The feature that stands out at this site is a lone glutamate, an acidic side chain on a strand whose neighbors are mostly greasy. The target is lactoylglutathione lyase from Eubacteriales (the sequence may be one domain of it), and the binder is a nanobody. Everything here about structure and binding was computed, and nothing was measured at the bench.

Target sequence: MRFSWCTLLVKDMDESLRFYQDVLGLEVDSRFSAMPGLEIAFLKTGETQLELVKNAGSQSVAAGDAVSWGFQVDSLDDALAMIREKDIPIYSGPFIDPTVKYFFIQDPNGLKIQLKQIIESPPSPPIKV

Starting binder: EVQLVESGGGLVQPGGSLRLSCAASGRTFSISTLGWFRQAPGQEREFVALIFINLDKIDYSDSAKGRFTISRDNAKNTVYLQMNSLKPEDTGVYFCAAYVSGRNHRTYWGQGTQVTVSS

Predicted starting complex, target first:
């Protein structure tokens, strides 16, 4: 089994694409109309794809609070500064442990997004005589 | 490859009912969205009802809400549209559509079935 894609119904395709491209830095792979009034976009997330779906007949979506998506960042302090500059509310955090730092925001559809920095100690170099 | 065949159209009086069927065959396990569209003479094809299979969610157009019900029989690979309280403005060709998501995304259409609502 492989985790091949995930699908999110969105309120507005342009708004969601701005969030995932500009805030999370994801690359749009394709964007097209699958059927009249049904717009699809795929974003690259490494080996997996994120599928965004907008149906013109639906104005409300509910992501719920039982799901979150996690994205790794190089620097949580830089991510936090960027989020605040863009006036994106912090949902919760930041949380700091010896090996990780992370906080949560929401995408434009109410989906929880975790931004996490992994703080790993590098391997000890060999001891020289 | 997916094939879609609609049936159940016909002539009905205002206030009447019809049940449309769409039989899907081929690689149906890859379908992520199924639904019904309609096209009146001189009009663009419009959304009526959609099932988002991978989200287990159903959407209806404003004109369909409260009168039409989309459903499916997974064992028969068949999608239905129960149309109640039909009005002359519901007249048109009704098309079944299936969208296959993924890297090789593709949309399939049936041939359409005529629905005529008149006295």
């Amino acid at each position: 089994m492989r985790f091949s894609w995930c699908t999110l119904l969105v309120k507005d395709m342009d708004e969601s694409l701005r969030f995932y491209q500009d805030v999370l830095g994801l690359e749009v792979d394709s964007r097209f109309s699958a059927m009249p009034g049904l717009e699809i976009a795929f974003l690259k997330t490494g080996e997996t794809q994120l599928e965004l779906v907008k149906n013109a007949g639906s104005q409300s979506v509910a992501a719920g609070d039982a799901v979150s998506w996690g994205f790794q960042v190089d620097s949580l302090d830089d991510a936090l500064a960027m989020i605040r500059e863009k006036d994106i509310p912090i949902y919760s955090g930041p949380f700091i442990d010896p090996t990780v730092k992370y906080f949560f925001i929401q995408d434009p559809n109410g989906l929880k997004i975790q931004l996490k920095q992994i703080i790993e100690s590098p391997p000890s170099p060999p001891i020289k005589v | 490859e997916v094939q879609l065949v609609e049936s159940g159209g016909g002539l009905v009086q205002p206030g009447g009912s019809l049940r449309l069927s769409c039989a899907a065959s081929g690689r149906t396990f890859s379908i992520s969205t199924l639904g019904w569209f309609r096209q009146a003479p001189g009009q663009e094809r419009e959304f009526v009802a959609l099932i988002f299979i991978n989200l287990d969610k159903i959407d209806y157009s404003d004109s369909a809400k409260g009168r039409f019900t989309i459903s499916r029989d997974n064992a028969k690979n068949t999608v239905y549209l129960q149309m109640n309280s039909l009005k002359p403005e519901d007249t048109g060709v009704y098309f079944c559509a299936a969208y296959v998501s993924g890297r090789n995304h593709r949309t399939y259409w049936g041939q359409g079935t005529q629905v005529t609502v008149s006295s």

Residues are numbered straight along each chain, not by an antibody scheme. That glutamate is the target's Glu51. Around it lie the target's Trp5, Phe32, Ala34, Ile40 and Phe42, with Met35 and Leu38 on one side and Leu9 and Asn55 toward another. In the starting model, the binder's CDR3 covers the Glu51 region, its CDR2 reaches Thr7, Leu9 and Asn55, and CDR1 adds a contact through Thr33. Each candidate below was built on the running best at that point.

### Candidate 1: L55F

Re: L55F on this binder — it is predicted to bind the target far more tightly. Leu55 sits in CDR2, where it rested against the target's Thr7 and Leu9. Phe55 touches the same two residues, so the change altered the kind of contact, not its location. A likely reason is that the larger aromatic side chain offers more nonpolar surface to Leu9. L55F was carried forward as the running best.

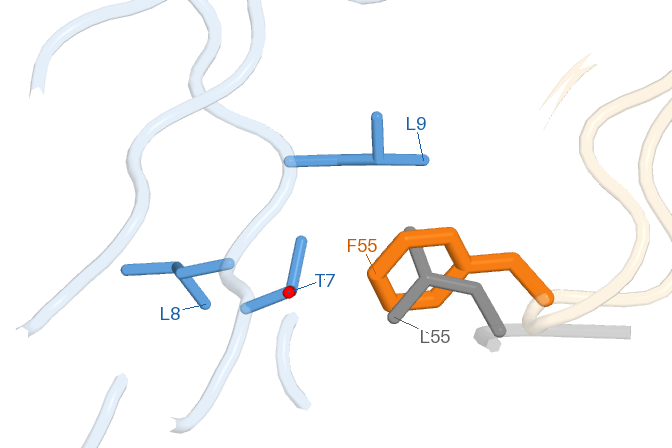
Close-up of L55F, with the old side chain in gray, the new one in orange, and the target's Thr7, Leu8 and Leu9 in blue. Only one of the repeated predictions is pictured each time, with dashes for its possible hydrogen bonds; a bond that most other predictions lack is treated as absent in the text.

### Candidate 2: T33I

The likely effect of T33I is that binding gets stronger, by a clear margin but not a dramatic one. Thr33, in CDR1, lay against the target's Leu38, and Ile33 does too. Isoleucine swaps a hydroxyl for more hydrocarbon, which probably suits a leucine neighbor better. Elsewhere, the binder's Leu50 gained contact with Asn55, Asp59 with Ser58, and Ser101 with Trp5. T33I joined L55F in the running best.

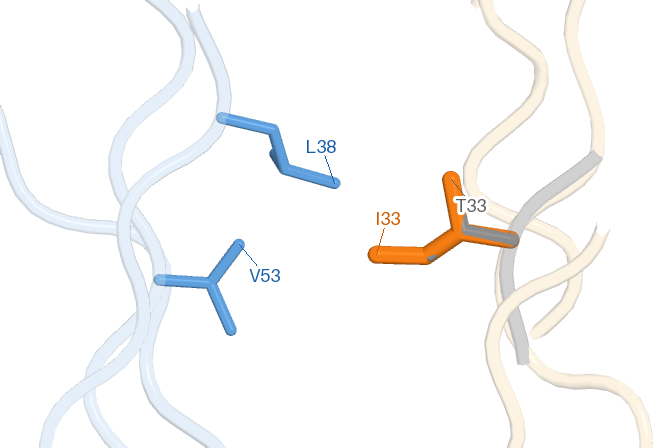
Close-up of T33I beside the target's Leu38 and Val53.

### Candidate 3: F55E and G102W

If you make F55E and G102W together in this binder, predicted binding to the target goes down a long way. In CDR2, Glu55 lost the hold that Phe55 had on the target's Thr7 and Leu9. In CDR3, Gly102 had only grazed Trp5, Phe42 and Glu51, and Trp102 made no lasting contact at all. The binder's Leu50 also let go of Asn55, and Ser101 lost its hydrogen bond to Glu51. A charged side chain is probably a poor match for Leu9, but the pair can't be split into separate effects. The running best stayed as it was.

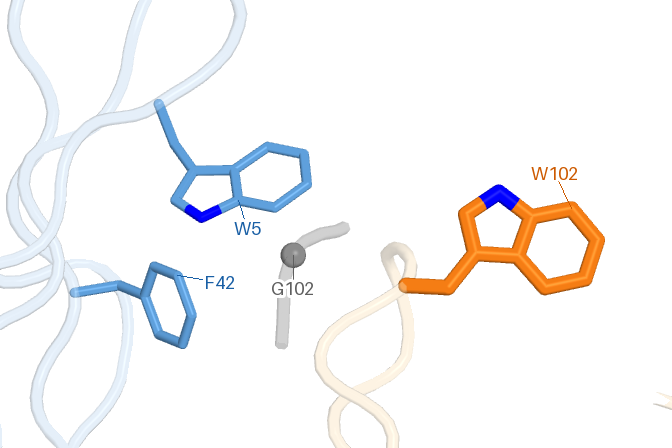
Close-up of G102W, with the target's Trp5 and Phe42.

### Candidate 4: Y99N

Y99N probably impairs binding, and the predicted loss is large. Tyr99, in CDR3, lay against the target's Phe32, Ala34 and Ile40 and hydrogen-bonded to Glu51. Asn99 only brushes Ala34 and Met35. The binder's His105 partly stepped in, touching Ile40 and bonding to Glu51, but Ala97 lost Met35, and Ser101 lost both Trp5 and Glu51. The likely reason is that asparagine is too small and polar to replace tyrosine's aromatic surface. This change was not kept.

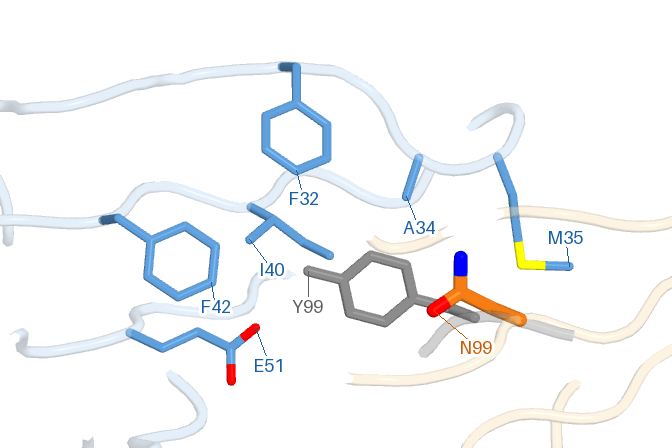
Close-up of Y99N among the target's Phe32, Ala34, Met35, Ile40, Phe42 and Glu51.

### Candidate 5: A98L and G102N

According to the prediction, the variant with A98L and G102N binds the target far worse than the running best. Both positions are in CDR3. Residue 98 stayed at the margin near the target's Met35 whether it was alanine or leucine, while Asn102 lost even the slight contacts of Gly102. Ile33 gained Met35, but Leu50 lost Asn55, Tyr99 lost its hydrogen bond to Glu51, and Ser101 lost Trp5. Both new side chains are bulkier, which may have unsettled the loop, though neither can be blamed alone. The running best was unchanged.

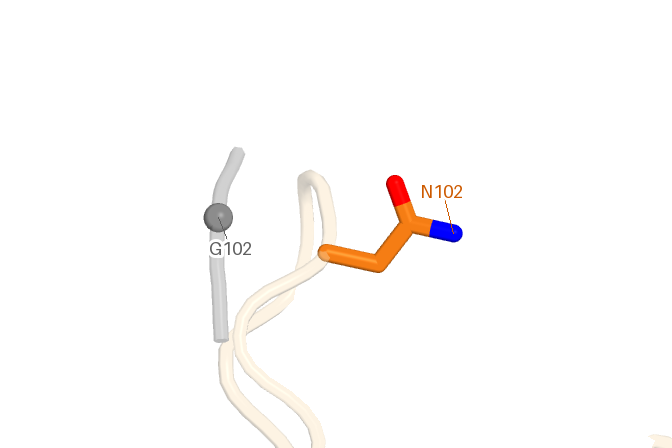
Close-up of G102N, with the old binder laid onto the new pose and no target residue close enough to be drawn.

### Candidate 6: I58T

Mutant I58T; target binding is predicted to be preserved, at about the level of the running best. Residue 58 is in CDR2 and had no lasting contact with the target as either isoleucine or threonine, which fits the flat result. The model did drop three contacts nearby: Phe47 with Gly57, Leu50 with Asn55, and Lys57 with Leu9. Those losses would suggest some harm, and the contacts don't explain why none was predicted. The change was not carried forward.

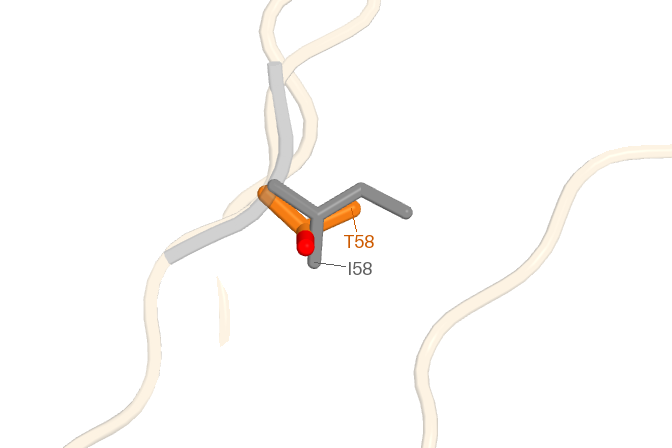
Close-up of I58T, with no target residue close enough to be drawn.

### Candidate 7: S30G

Re: S30G on this binder — it is predicted to bind the target about as well as the running best. Ser30 is in CDR1 and made no lasting contact, and neither did Gly30. The only loss was the binder's Asp59 touching Ser58. Removing a small side chain that wasn't engaged probably costs little. The running best stayed in place.

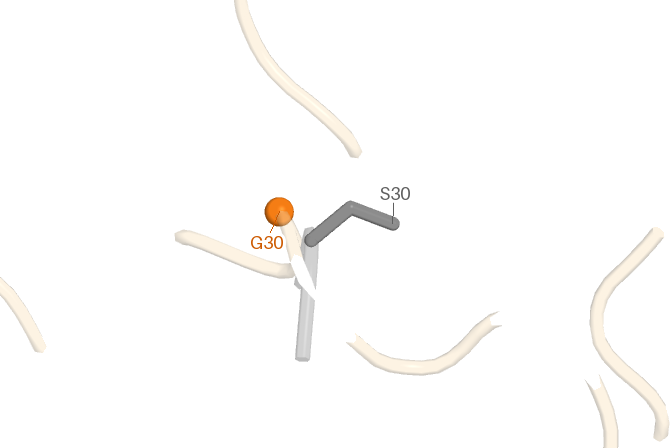
Close-up of S30G, with no target residue close enough to be drawn.

### Candidate 8: G102V and T107F

The likely effect of G102V with T107F is that binding gets much weaker. Both changes are in CDR3, and the model could not place either new side chain reliably. Before the change, Thr107 hydrogen-bonded to the backbone of the target's Ala34 and rested on Ala34 and Met35. Phenylalanine is much larger and its side chain can't make that hydrogen bond, which may account for part of the loss. G102V could also have contributed. Neither change was kept.

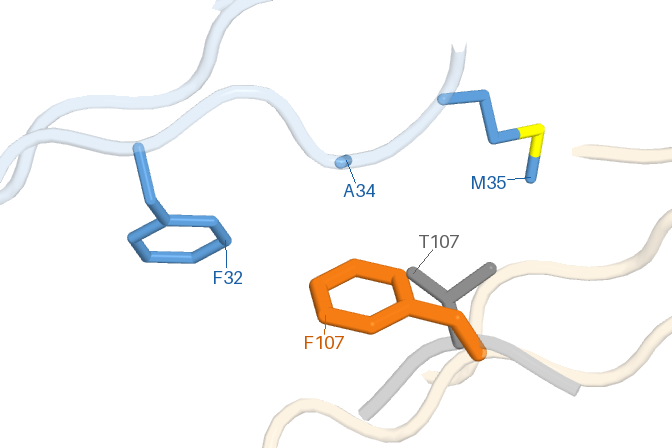
Close-up of T107F, with the target's Phe32, Ala34 and Met35.

### Candidate 9: F52I and S101T

If you make F52I and S101T in this binder, predicted binding to the target stays about where it was. In CDR2, Phe52 had touched the target's Leu9, Leu38 and Asn55, and Ile52 kept only Leu9. In CDR3, Thr101 held on to both Trp5 and the hydrogen bond to Glu51, presumably because threonine keeps serine's hydroxyl. Ile33 gained Met35, while Phe47 lost Gly57, Leu50 lost Asn55, and Asp59 lost Ser58. The two changes could be neutral separately or offset each other. The running best did not move.

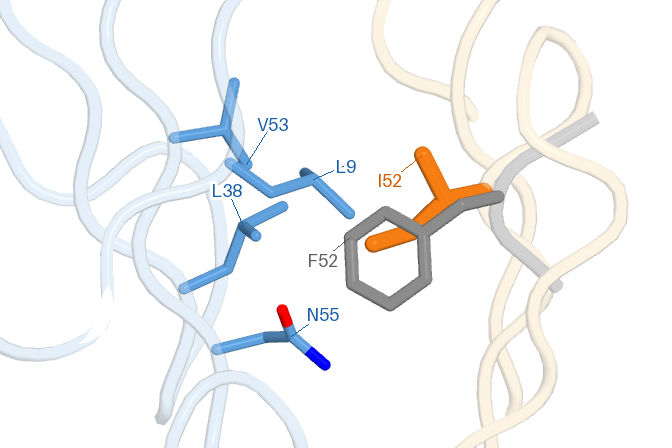
Close-up of F52I, with the target's Leu9, Leu38, Val53 and Asn55.

### Candidate 10: D59L and G102N

D59L together with G102N probably impairs binding, again by a large margin. Asp59, in CDR2, hydrogen-bonded to the target's Asn55 and touched Ser58. Leu59 still leaned on Asn55 but, having no polar group, could not bond to it. Asn102 again found no lasting contact, Leu50 lost Asn55, and Ser101 lost Trp5. The missing hydrogen bond is a plausible cause, but G102N was also present in candidate 5, another large predicted loss, so the blame stays shared. The running best was kept.

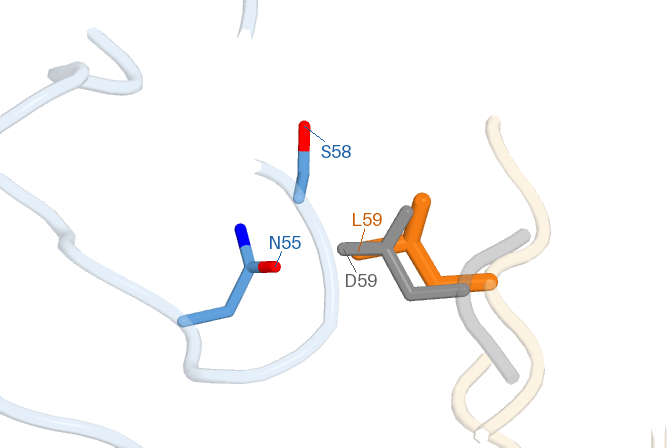
Close-up of D59L, with the target's Asn55 and Ser58.

### Candidate 11: F52Q and Y99M

According to the prediction, the variant with F52Q and Y99M binds the target far worse than the running best. Gln52 gained a hydrogen bond to the target's Asn55 but gave up Leu9 and Leu38. Met99 kept Ile40 and lost Phe32, Ala34 and the bond to Glu51. Ser101 lost Trp5 and Glu51, and Trp109 lost Met35. New contacts from Ile33 to Met35, Asp59 to Gly57 and His105 to Ile40 did not make up for this. Methionine has neither tyrosine's ring nor its hydroxyl, a likely part of the problem, though F52Q may share it. Both were dropped.

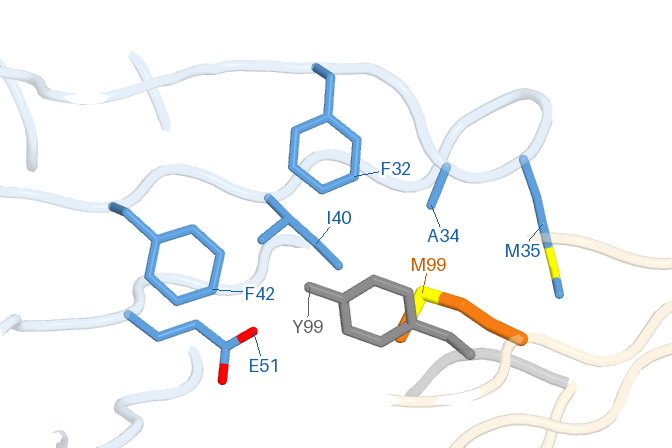
Close-up of Y99M among the target's Phe32, Ala34, Met35, Ile40, Phe42 and Glu51.

### Candidate 12: H105V

Mutant H105V; target binding is predicted to be preserved, about even with the running best. His105, in CDR3, lay against the target's Phe32 and Phe42, and Val105 covers the same pair. The only loss was Ser101 touching Trp5. A compact nonpolar side chain probably serves about as well as histidine beside two phenylalanines. With no predicted gain, histidine stayed.

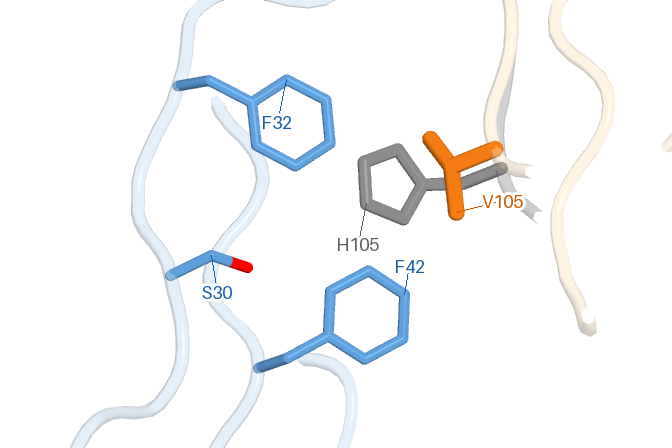
Close-up of H105V, with the target's Ser30, Phe32 and Phe42.

### Candidate 13: Y99L and R103K

Re: Y99L with R103K on this binder — the pair is predicted to bind the target more loosely, a plain drop rather than a large one. Leu99 kept only the target's Ala34. Arg103, also in CDR3, had hovered near Ser4 and Gln49, and Lys103 made no lasting contact. Ile33 gained Met35 and His105 bonded to Glu51, but Ser101 lost Trp5 and Glu51. Leucine is greasy but lacks the hydroxyl that could reach Glu51, which may explain some of the drop. The running best remained.

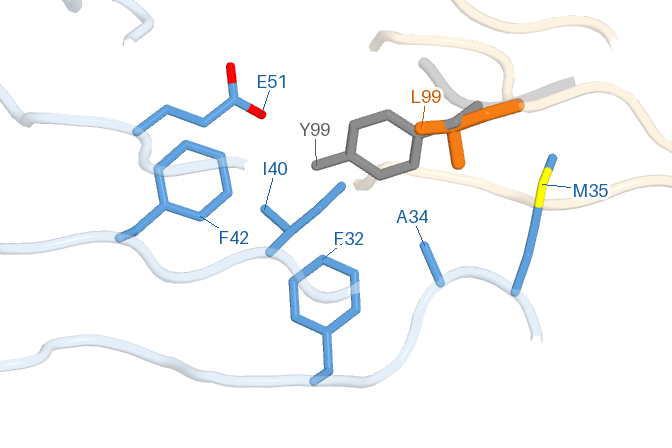
Close-up of Y99L among the target's Phe32, Ala34, Met35, Ile40, Phe42 and Glu51.

### Candidate 14: A97Y

The likely effect of A97Y is that binding gets much weaker. Ala97, in CDR3, sat against the target's Met35. The model could not settle on a position for Tyr97, so its contacts can't be read. The probable reason is size: tyrosine is far bulkier than alanine, and this spot may not have room for it. Alanine was retained.

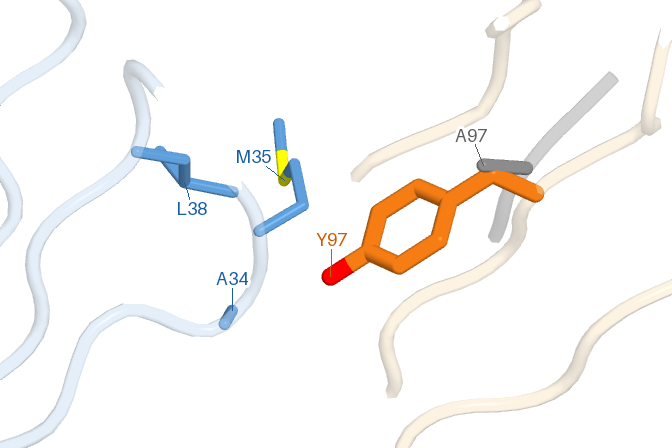
Close-up of A97Y, with the target's Ala34, Met35 and Leu38.

### Candidate 15: F52L and R106G

If you make F52L and R106G in this binder, predicted binding to the target goes up, by a clear but moderate step. In CDR2, Leu52 kept Leu9 and Asn55 and gave up Leu38. In CDR3, residue 106 had no lasting contact before or after. Asp59 gained Ala56 and a hydrogen bond to the backbone of Gly57, and Arg103 gained one to the backbone of Ser4. Against that, Phe47 lost Gly57, Leu50 lost Asn55, and Asp59 lost Ser58. The smaller leucine may have let CDR2 settle differently, but R106G could matter too. Both changes were carried forward.

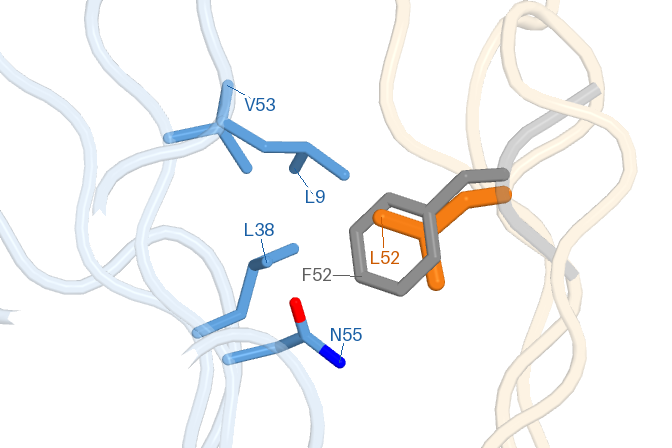
Close-up of F52L, with the target's Leu9, Leu38, Val53 and Asn55.

### The overall best

Candidate 15 finished as the best design, carrying T33I, F52L, L55F and R106G. It is predicted to bind far more strongly than the starting binder, and confidence in its modelled interface is moderate.

Final binder: EVQLVESGGGLVQPGGSLRLSCAASGRTFSISILGWFRQAPGQEREFVALILINFDKIDYSDSAKGRFTISRDNAKNTVYLQMNSLKPEDTGVYFCAAYVSGRNHGTYWGQGTQVTVSS

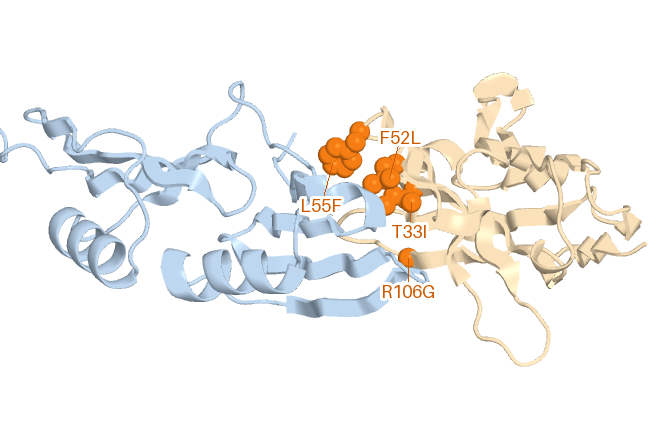
The whole final complex, with the target in pale blue, the binder in pale orange, and the side chains that differ from the start as orange spheres.

### What this target wants from a binder

The predictions favor a polar anchor set within a greasy surface. Position 99 matters most clearly: tyrosine covers Phe32, Ala34 and Ile40 while bonding to Glu51. Asparagine alone was costly, and methionine and leucine both lost ground, though in pairs. Next to it, position 101 wants a small hydroxyl side chain, and position 105 accepts either histidine or valine.

In CDR2, position 55 favors a large aromatic against Thr7 and Leu9, and a charge there looks unwise. Position 52 suits a nonpolar side chain, with leucine in the best design. Aspartate at 59 is worth keeping for its hydrogen bonds near Asn55, though its replacement was only tried alongside G102N. In CDR1, isoleucine at 33 is favored over threonine beside Leu38.

Avoid bulk at position 97, and probably at 107, where threonine bonds to the backbone of Ala34. Leave glycine at 102 as well: every replacement came in a pair that lost heavily, so the suspicion is strong but unproven. Positions 30 and 58 don't touch the target lastingly, and the changes tried there made little predicted difference.